Scientist: The target is the PepSY-like beta-lactamase-inhibitor from Flavobacterium: MKNFLFSIFIVVSFSSYSSATVNDIKLFYLFQEVLFKKIEANQIPSQVLKKASARYSGYSLNEVFVNENNEYKLVLKKNDKIINVYYKDTGGFIKEEAK

The starting nanobody, numbered sequentially along its chain, is: DVQLVESGGGLVQPGGSLRLSCAASGRTSGIVSMGWFRQAPGKEREFVVAINLVGSTEDAVSLEGRFTISRDNAKNTVYLQINSLRPEDTAVYYCASTNTFSGRVMTSPDDYDYWGQGTLVTVSS

In silico complex, binder last:
């Protein structure tokens, strides 16, 4: 299972040495890319669930993830089509992407 | 896969009450609705009551509100409270679940992906 890499890489000993390079700083920002943690469907905020179920009626919910910004990623499947859809915890649609 | 296990069936007297439980296990993270169906001998399986993740419920009008569903999200468990039991309520009661989004609570057996083995409720005459 993936851990929150943000906390792990913040603790990485690179910061304890005498100097950091531009590459080390770039690597730090890449590892601070928003990480999604797997959750259960019953942990989806009701506004997200209402919006997603209405917009994607007929899709099966495979997996749900949340990040530290309270953004929800829903992995949806219909027939052979798999898509990722992203919502704010308030129910605001962010984006849809093909997998 | 999702596995559903019903419990709480048994013999009751007319006018009595009974509470059935359905515990979900396995790949439960995608369950968006759960419900109860029943099948009496020689009859087709019929809808009883269902609930979705936002707490919206739908029950069969013919059952006159005597059947109530509730959900314990922490345990992935739904309950069926049966009140004012009648001999015609004698049936095998099945729990069902679906991962499929819908704008309404689903009431057809064909809409449900996973089924339990059933628990028998017998109302003495």
């Amino acid at each position: 299972m993936k851990n929150f890499l943000f906390s792990i890489f913040i603790v990485v000993s690179f910061s304890s040495y005498s100097s950091a390079t531009v590459n080390d700083i770039k690597l730090f920002y890449l590892f601070q890319e928003v990480l999604f943690k797997k959750i259960e469907a019953n942990q989806i905020p009701s506004q997200v669930l209402k919006k997603a179920s209405a917009r994607y009626s007929g899709y099966s919910l495979n997996e749900v993830f949340v990040n530290e910004n309270n953004e929800y990623k829903l992995v949806l499947k219909k027939n052979d089509k798999i898509i990722n859809v992203y919502y704010k915890d308030t129910g605001g649609f962010i984006k849809e992407e093909a997998k | 896969d999702v596995q559903l296990v019903e419990s709480g069936g048994g013999l009751v007297q007319p006018g009595g009450s009974l509470r059935l439980s359905c515990a979900a296990s396995g790949r439960t993270s995608g369950i968006v609705s759960m419900g109860w169906f029943r099948q009496a001998p020689g009859k087709e399986r019929e809808f009883v009551v269902a609930i979705n993740l936002v707490g919206s419920t739908e029950d069969a009008v013919s059952l006159e509100g005597r059947f109530t569903i509730s959900r314990d999200n922490a345990k992935n468990t739904v309950y069926l409270q049966i009140n004012s039991l009648r001999p015609e309520d004698t049936a095998v009661y099945y729990c069902a679940s679906t991962n499929t989004f819908s704008g309404r609570v689903m009431t057809s057996p064909d809409d449900y992906d996973y089924w339990g083995q059933g628990t028998l409720v017998t109302v003495s005459s």

Colleague: Every structure and binding effect here is a computed prediction, with no experimental measurement behind it.

Scientist: What happens with L to R at position 53 and N to S at position 99? Binder L53, in CDR2, packs against target A41, N42 and L49, while N99, in CDR3, pairs its backbone with target L61.

Colleague: This mutant is far less likely to bind, by the model, and has no reliable pose. A charge may sit badly against A41 and L49, but either substitution could be responsible.

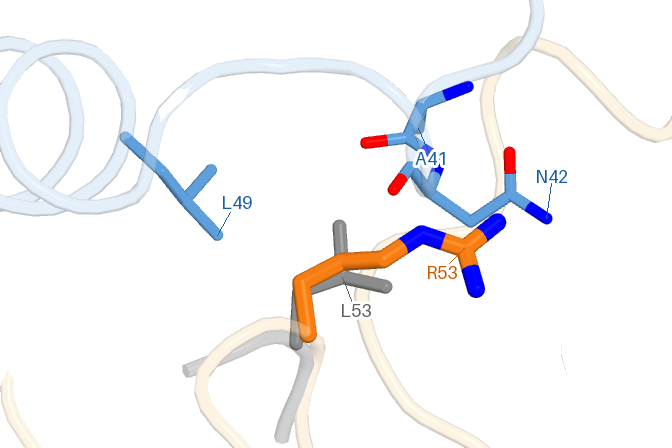
L to R at position 53 near target A41, N42 and L49, with the old side chain gray, the new orange and target residues blue. In every panel, a dashed line is a polar contact in that particular model; the description keeps to bonds found in a majority of the models.

Scientist: And F to Y at position 101 with G to P at position 103, both in CDR3? F101 nestles among target A52, S53, Y56, L61, L74 and L76, its backbone hydrogen-bonded to G58 and Y59. G103 grazes target S53 and S57.

Colleague: Predicted affinity decreases sharply, again without a dependable pose. Burying a hydroxyl in that greasy pocket could be costly, as could stiffening the loop with proline.

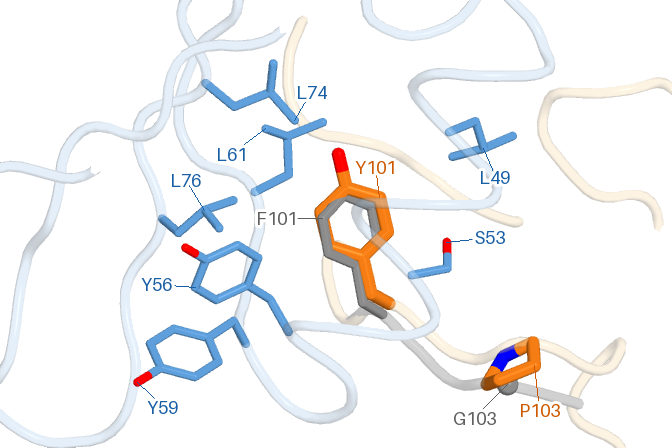
F to Y at position 101 and G to P at position 103, with target S53, Y56, L61 and L76.

Scientist: What about L to W at position 53 alone, over target A41, N42 and L49?

Colleague: That is predicted to destabilize the complex. Tryptophan keeps A41 and N42 but loses L49, although binder framework residue N76 gains a hydrogen bond to target E40. The broad ring probably fits less well than leucine's branched tip.

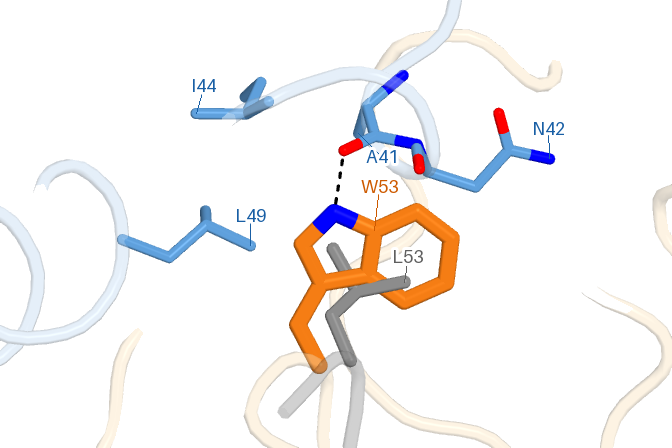
L to W at position 53, with target A41, N42 and L49.

Scientist: Take F to L at position 101, in the pocket around target Y56 and L76.

Colleague: Predicted affinity increases, and this mutant becomes the template. Leucine retains target A52, S53, Y56, L76 and the backbone bonds. It gives up L61 and L74, and binder T100 loses its hydrogen bond to target S60. The contacts don't explain the gain, though a smaller hydrophobic group may settle in more easily.

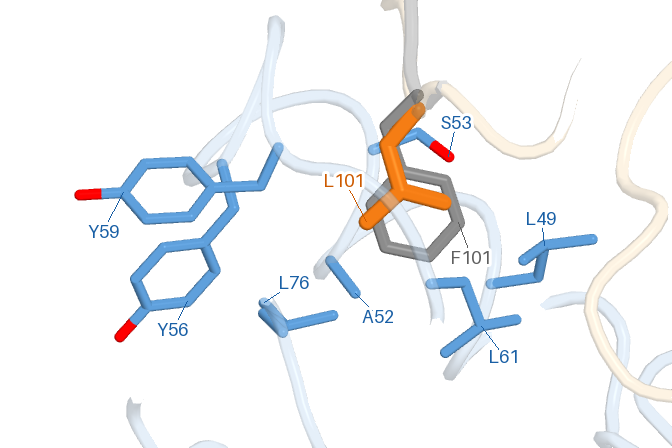
F to L at position 101, with target A52, S53, Y56 and L76.

Scientist: How do G to E at position 103 and M to L at position 106 fare? G103 skims target S53 and S57, and M106, also in CDR3, has no lasting contact.

Colleague: The model makes this mutant more likely to bind, so both carry forward. E103 rests against target A54, while L106 stays off the target. The benefit could come from that contact or from the loop's shape.

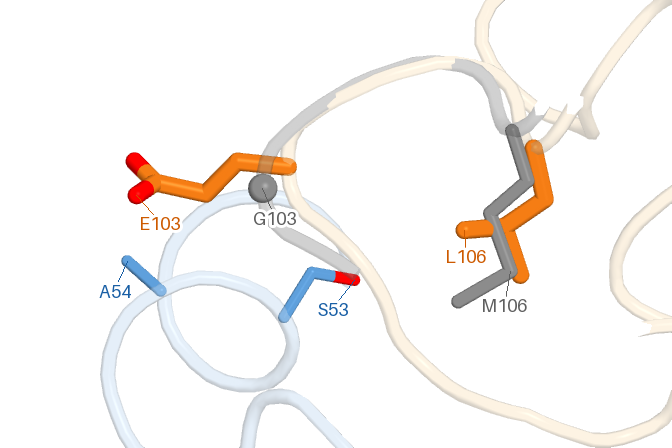
G to E at position 103 and M to L at position 106, with target S53 and A54.

Scientist: Consider G to Q at position 30 with L to Y at position 53. G30, in CDR1, brushes target A41, L61 and N62, and L53 spans target A41, N42 and L49.

Colleague: They are predicted to destabilize the complex severely. Q30 hydrogen-bonds to target N62 and binder N99 picks up target S60, but Y53 loses L49. Binder V54 and L101 also lose target K50 and Y56, respectively. A ring at 53 may disturb the fit, though glutamine could contribute.

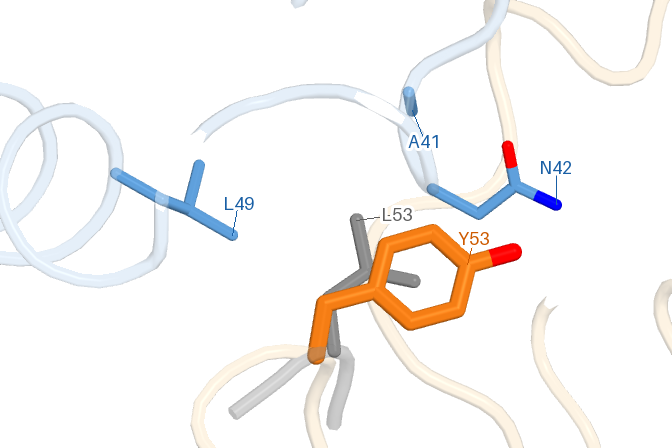
L to Y at position 53, with target A41, N42 and L49.

Scientist: At those same contacts, what about G to A at position 30 and L to T at position 53?

Colleague: Predicted affinity decreases. A30 still makes only glancing contact, and T53 keeps target L49 but loses A41 and N42. Binder S29 drops its hydrogen bond to target E40, and L101 leaves target Y56. Threonine seems too short to span leucine's patch, though its effect isn't isolated.

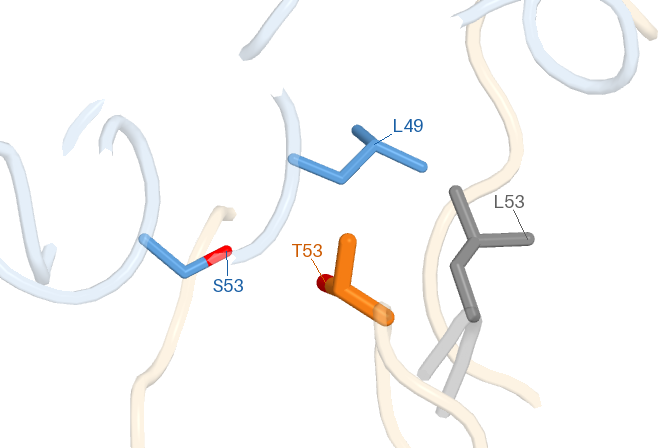
L to T at position 53, with target L49 and S53 and the old binder laid onto the new pose.

Scientist: And S to A at position 33 with V to L at position 54? S33, in CDR1, has no consistent contact. V54, in CDR2, lies against the target's helical S46, L49 and K50.

Colleague: The pair is predicted to stabilize the complex and joins the template. L54 touches the same residues, and A33 stays clear of the target. Leucine may cover L49 and the hydrocarbon stem of K50 more fully, or alanine may help the nanobody internally.

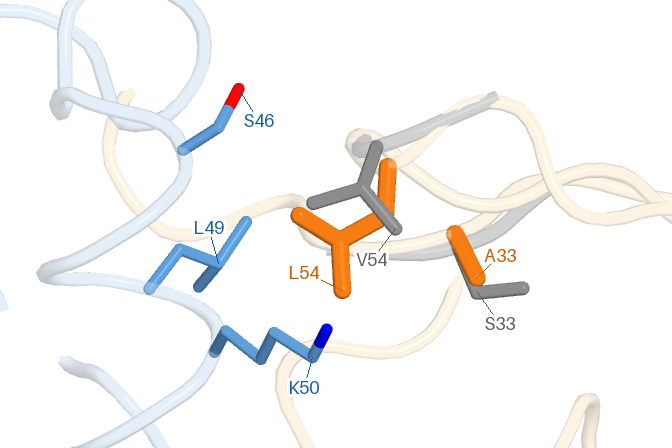
V to L at position 54 and S to A at position 33, with target S46, L49 and K50.

Scientist: What follows from T to M at position 28 and L to F at position 54? T28, in CDR1, hydrogen-bonds to target E40, and L54 covers target S46, L49 and K50.

Colleague: Binding becomes less likely, by the model. Methionine cannot replace the hydroxyl's bond, and phenylalanine loses S46, although binder L101 regains contact with target S53. Either loss might matter.

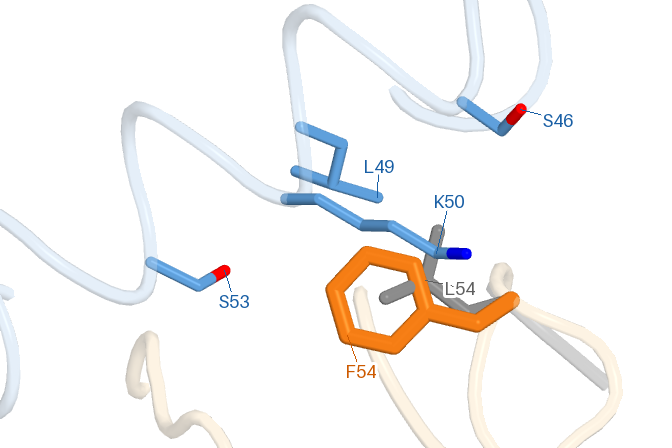
L to F at position 54, with target S46, L49 and K50.

Scientist: Suppose we take E to G at position 103, where glutamate leans on target A54.

Colleague: Predicted affinity is about unchanged, and the template keeps E103. Glycine just skims target S53 and S57, while binder L101 packs against S53. The A54 contact looks dispensable, hinting that L106 mattered in the earlier pair.

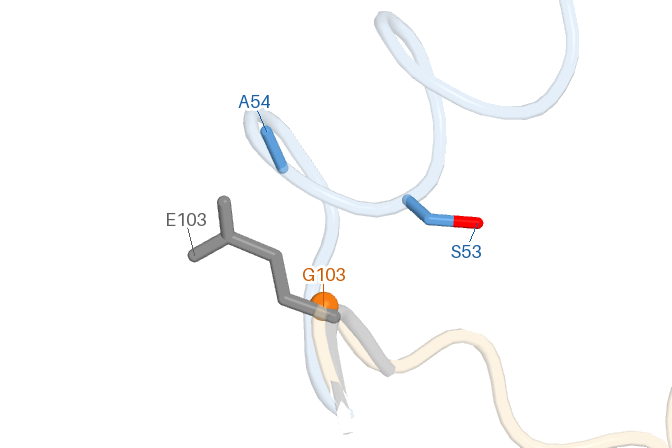
E to G at position 103, with target S53 and A54.

Scientist: How about S to N at position 29 with L to R at position 54? S29, in CDR1, packs against target E40 and hydrogen-bonds through its backbone to E40 and A41. L54 sits on target S46, L49 and K50.

Colleague: Predicted affinity decreases steeply. N29 keeps the packing and the A41 bond but loses the bond to E40. R54 abandons L49 and K50 and hardly reaches S46. A positive charge beside K50 is a plausible cause, though both substitutions cost contacts.

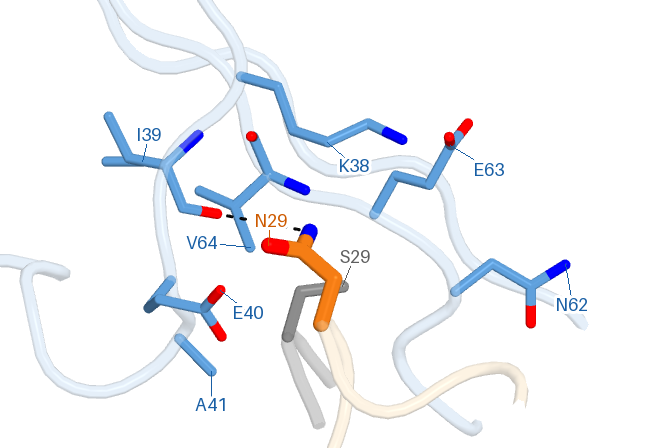
S to N at position 29, with target K38, E40 and A41.

Scientist: Also in CDR1, take I to R at position 31 and V to M at position 32. I31 grazes target A41, and V32 packs against target L61.

Colleague: By the model, this mutant is much less likely to bind. R31 reaches target A41, N42 and L49 and hydrogen-bonds to the I44 backbone, while binder L101 and E103 gain target S53. But M32 leaves L61, and binder T28 and S29 lose their hydrogen bonds to the target. The new contacts apparently come at the price of displacing CDR1.

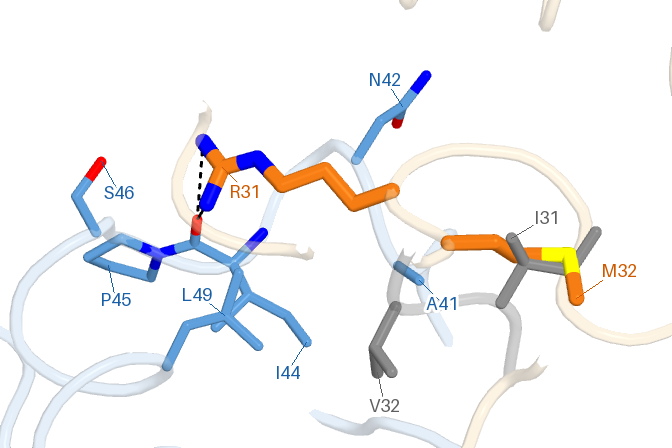
I to R at position 31 and V to M at position 32, with target A41, N42, I44 and L49 and the old binder laid onto the new pose.

Scientist: What does T to R at position 28 do to the hydrogen bond with target E40?

Colleague: The complex is predicted to be about as stable, and the template stands. R28 packs against E40 and forms a salt bridge, but binder S29 loses its bond to E40. The exchange probably cancels out.

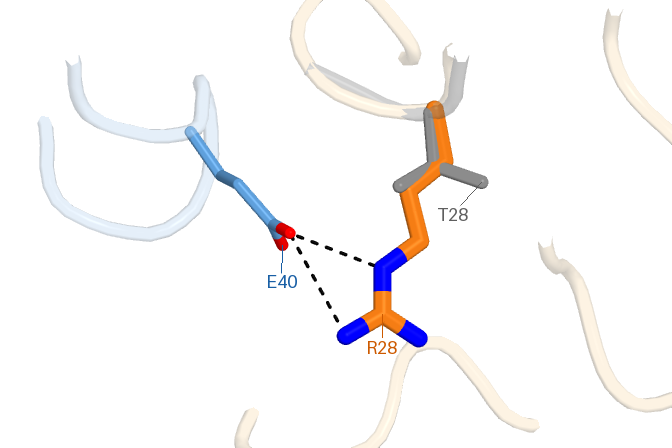
T to R at position 28, with target E40.

Scientist: And L to H at position 53 with N to F at position 99? L53 bridges target A41, N42 and L49. In this template, N99 bonds to the target L61 backbone through both backbone and side chain.

Colleague: A large destabilization of the complex is predicted. H53 loses L49, as the other rings did, and F99 keeps only the backbone pairing. Both plausibly hurt, since histidine is more polar than leucine and phenylalanine lacks asparagine's amide.

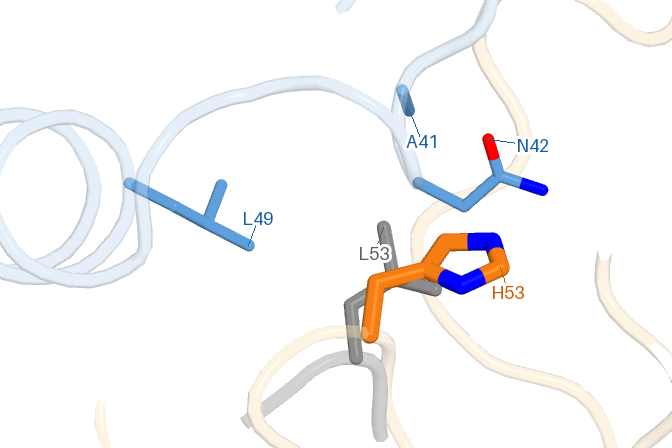
L to H at position 53, with target A41, N42 and L49.

Scientist: What about S to T at position 29, alongside target E40 and A41?

Colleague: Predicted affinity holds roughly steady, so serine stays. T29 preserves both backbone bonds and adds target K38, while binder L101 touches target S53. Bonds made through the backbone can presumably accommodate the extra methyl.

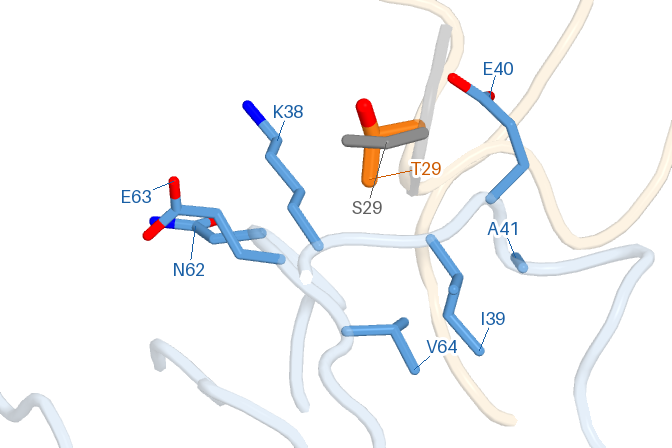
S to T at position 29, with target K38, E40 and A41.

Scientist: Take T to S at position 28 and T to I at position 100. T28 bonds to target E40, and T100, in CDR3, rests on target G58.

Colleague: The model finds binding about equally likely, and neither is kept. S28 only brushes E40, while I100 still rests on G58. Neither threonine seems essential, unless the effects offset.

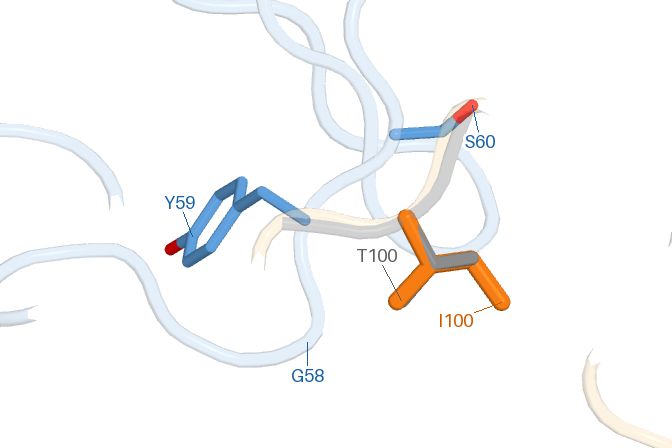
T to I at position 100, with target G58, Y59 and S60.

Scientist: How do R to S at position 27 and G to T at position 30 compare? R27, in CDR1, has no persistent contact, and G30 skims target A41, L61 and N62.

Colleague: Predicted affinity hardly moves, leaving the template as it is. S27 stays off the target, while T30 packs against L61 and N62 and bonds to the L61 backbone. Binder N99 loses its side-chain bond there, and T28 and S29 lose theirs to target E40, which looks like an even trade.

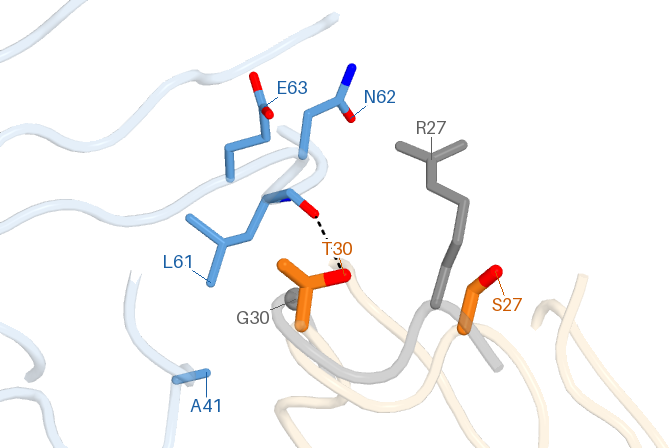
G to T at position 30 and R to S at position 27, with target A41, L61 and N62.

Scientist: And G to A at position 30 with L to H at position 101? G30 lightly touches target A41, L61 and N62. L101 sits against target A52, Y56 and L76, its backbone paired with G58 and Y59.

Colleague: This mutant is far less likely to bind, by the model, and no trustworthy pose emerges. A30 allowed a pose earlier, so I suspect the polar histidine in a hydrophobic pocket, although it isn't isolated.

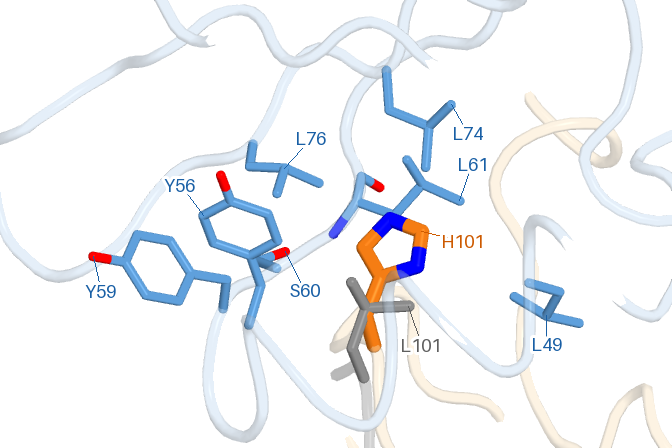
L to H at position 101, with target Y56, L61, L74 and L76 and the mutant laid onto the earlier design's pose.

Scientist: Which design comes out best overall?

Colleague: The template carrying S to A at position 33, V to L at position 54, F to L at position 101, G to E at position 103 and M to L at position 106. Its predicted affinity increases greatly over the start, and its interface is confidently modelled: DVQLVESGGGLVQPGGSLRLSCAASGRTSGIVAMGWFRQAPGKEREFVVAINLLGSTEDAVSLEGRFTISRDNAKNTVYLQINSLRPEDTAVYYCASTNTLSERVLTSPDDYDYWGQGTLVTVSS

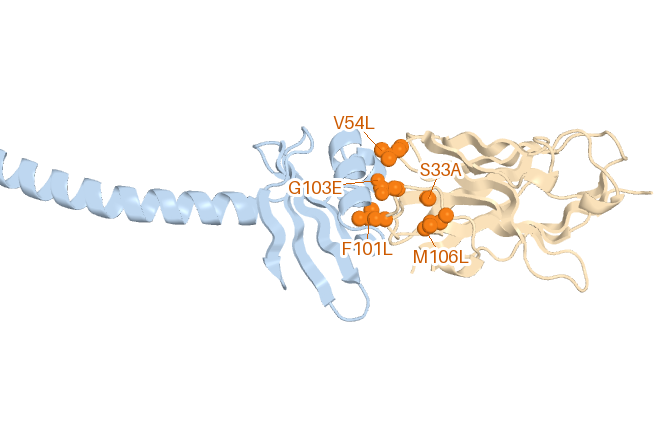
The whole final complex, with the target pale blue, the binder pale orange and side chains that differ from the start as orange spheres.

Scientist: So what does this target want from a binder?

Colleague: The predictions favor medium-sized aliphatic side chains on its hydrophobic patches: binder L101 among target A52, Y56 and L76, binder L53 across target A41, N42 and L49, and binder L54 on target S46, L49 and K50. The evidence is most direct at 53 and 101, where single substitutions were compared.

Around these, they favor keeping binder V32 on target L61 and preserving the backbone bonds from binder 29 to target A41, 99 to L61, and 101 to G58 and Y59. Serine or threonine suits 29, and asparagine at 99 adds a side-chain bond. Binder positions 28, 100 and 103 appear more forgiving.

They disfavor rings or arginine at 53 and 54, a short side chain at 53, polar rings at 101, and long side chains at 31 and 32, though most of those came paired with another substitution. An added hydrogen bond or salt bridge brings little predicted benefit when it displaces an existing one.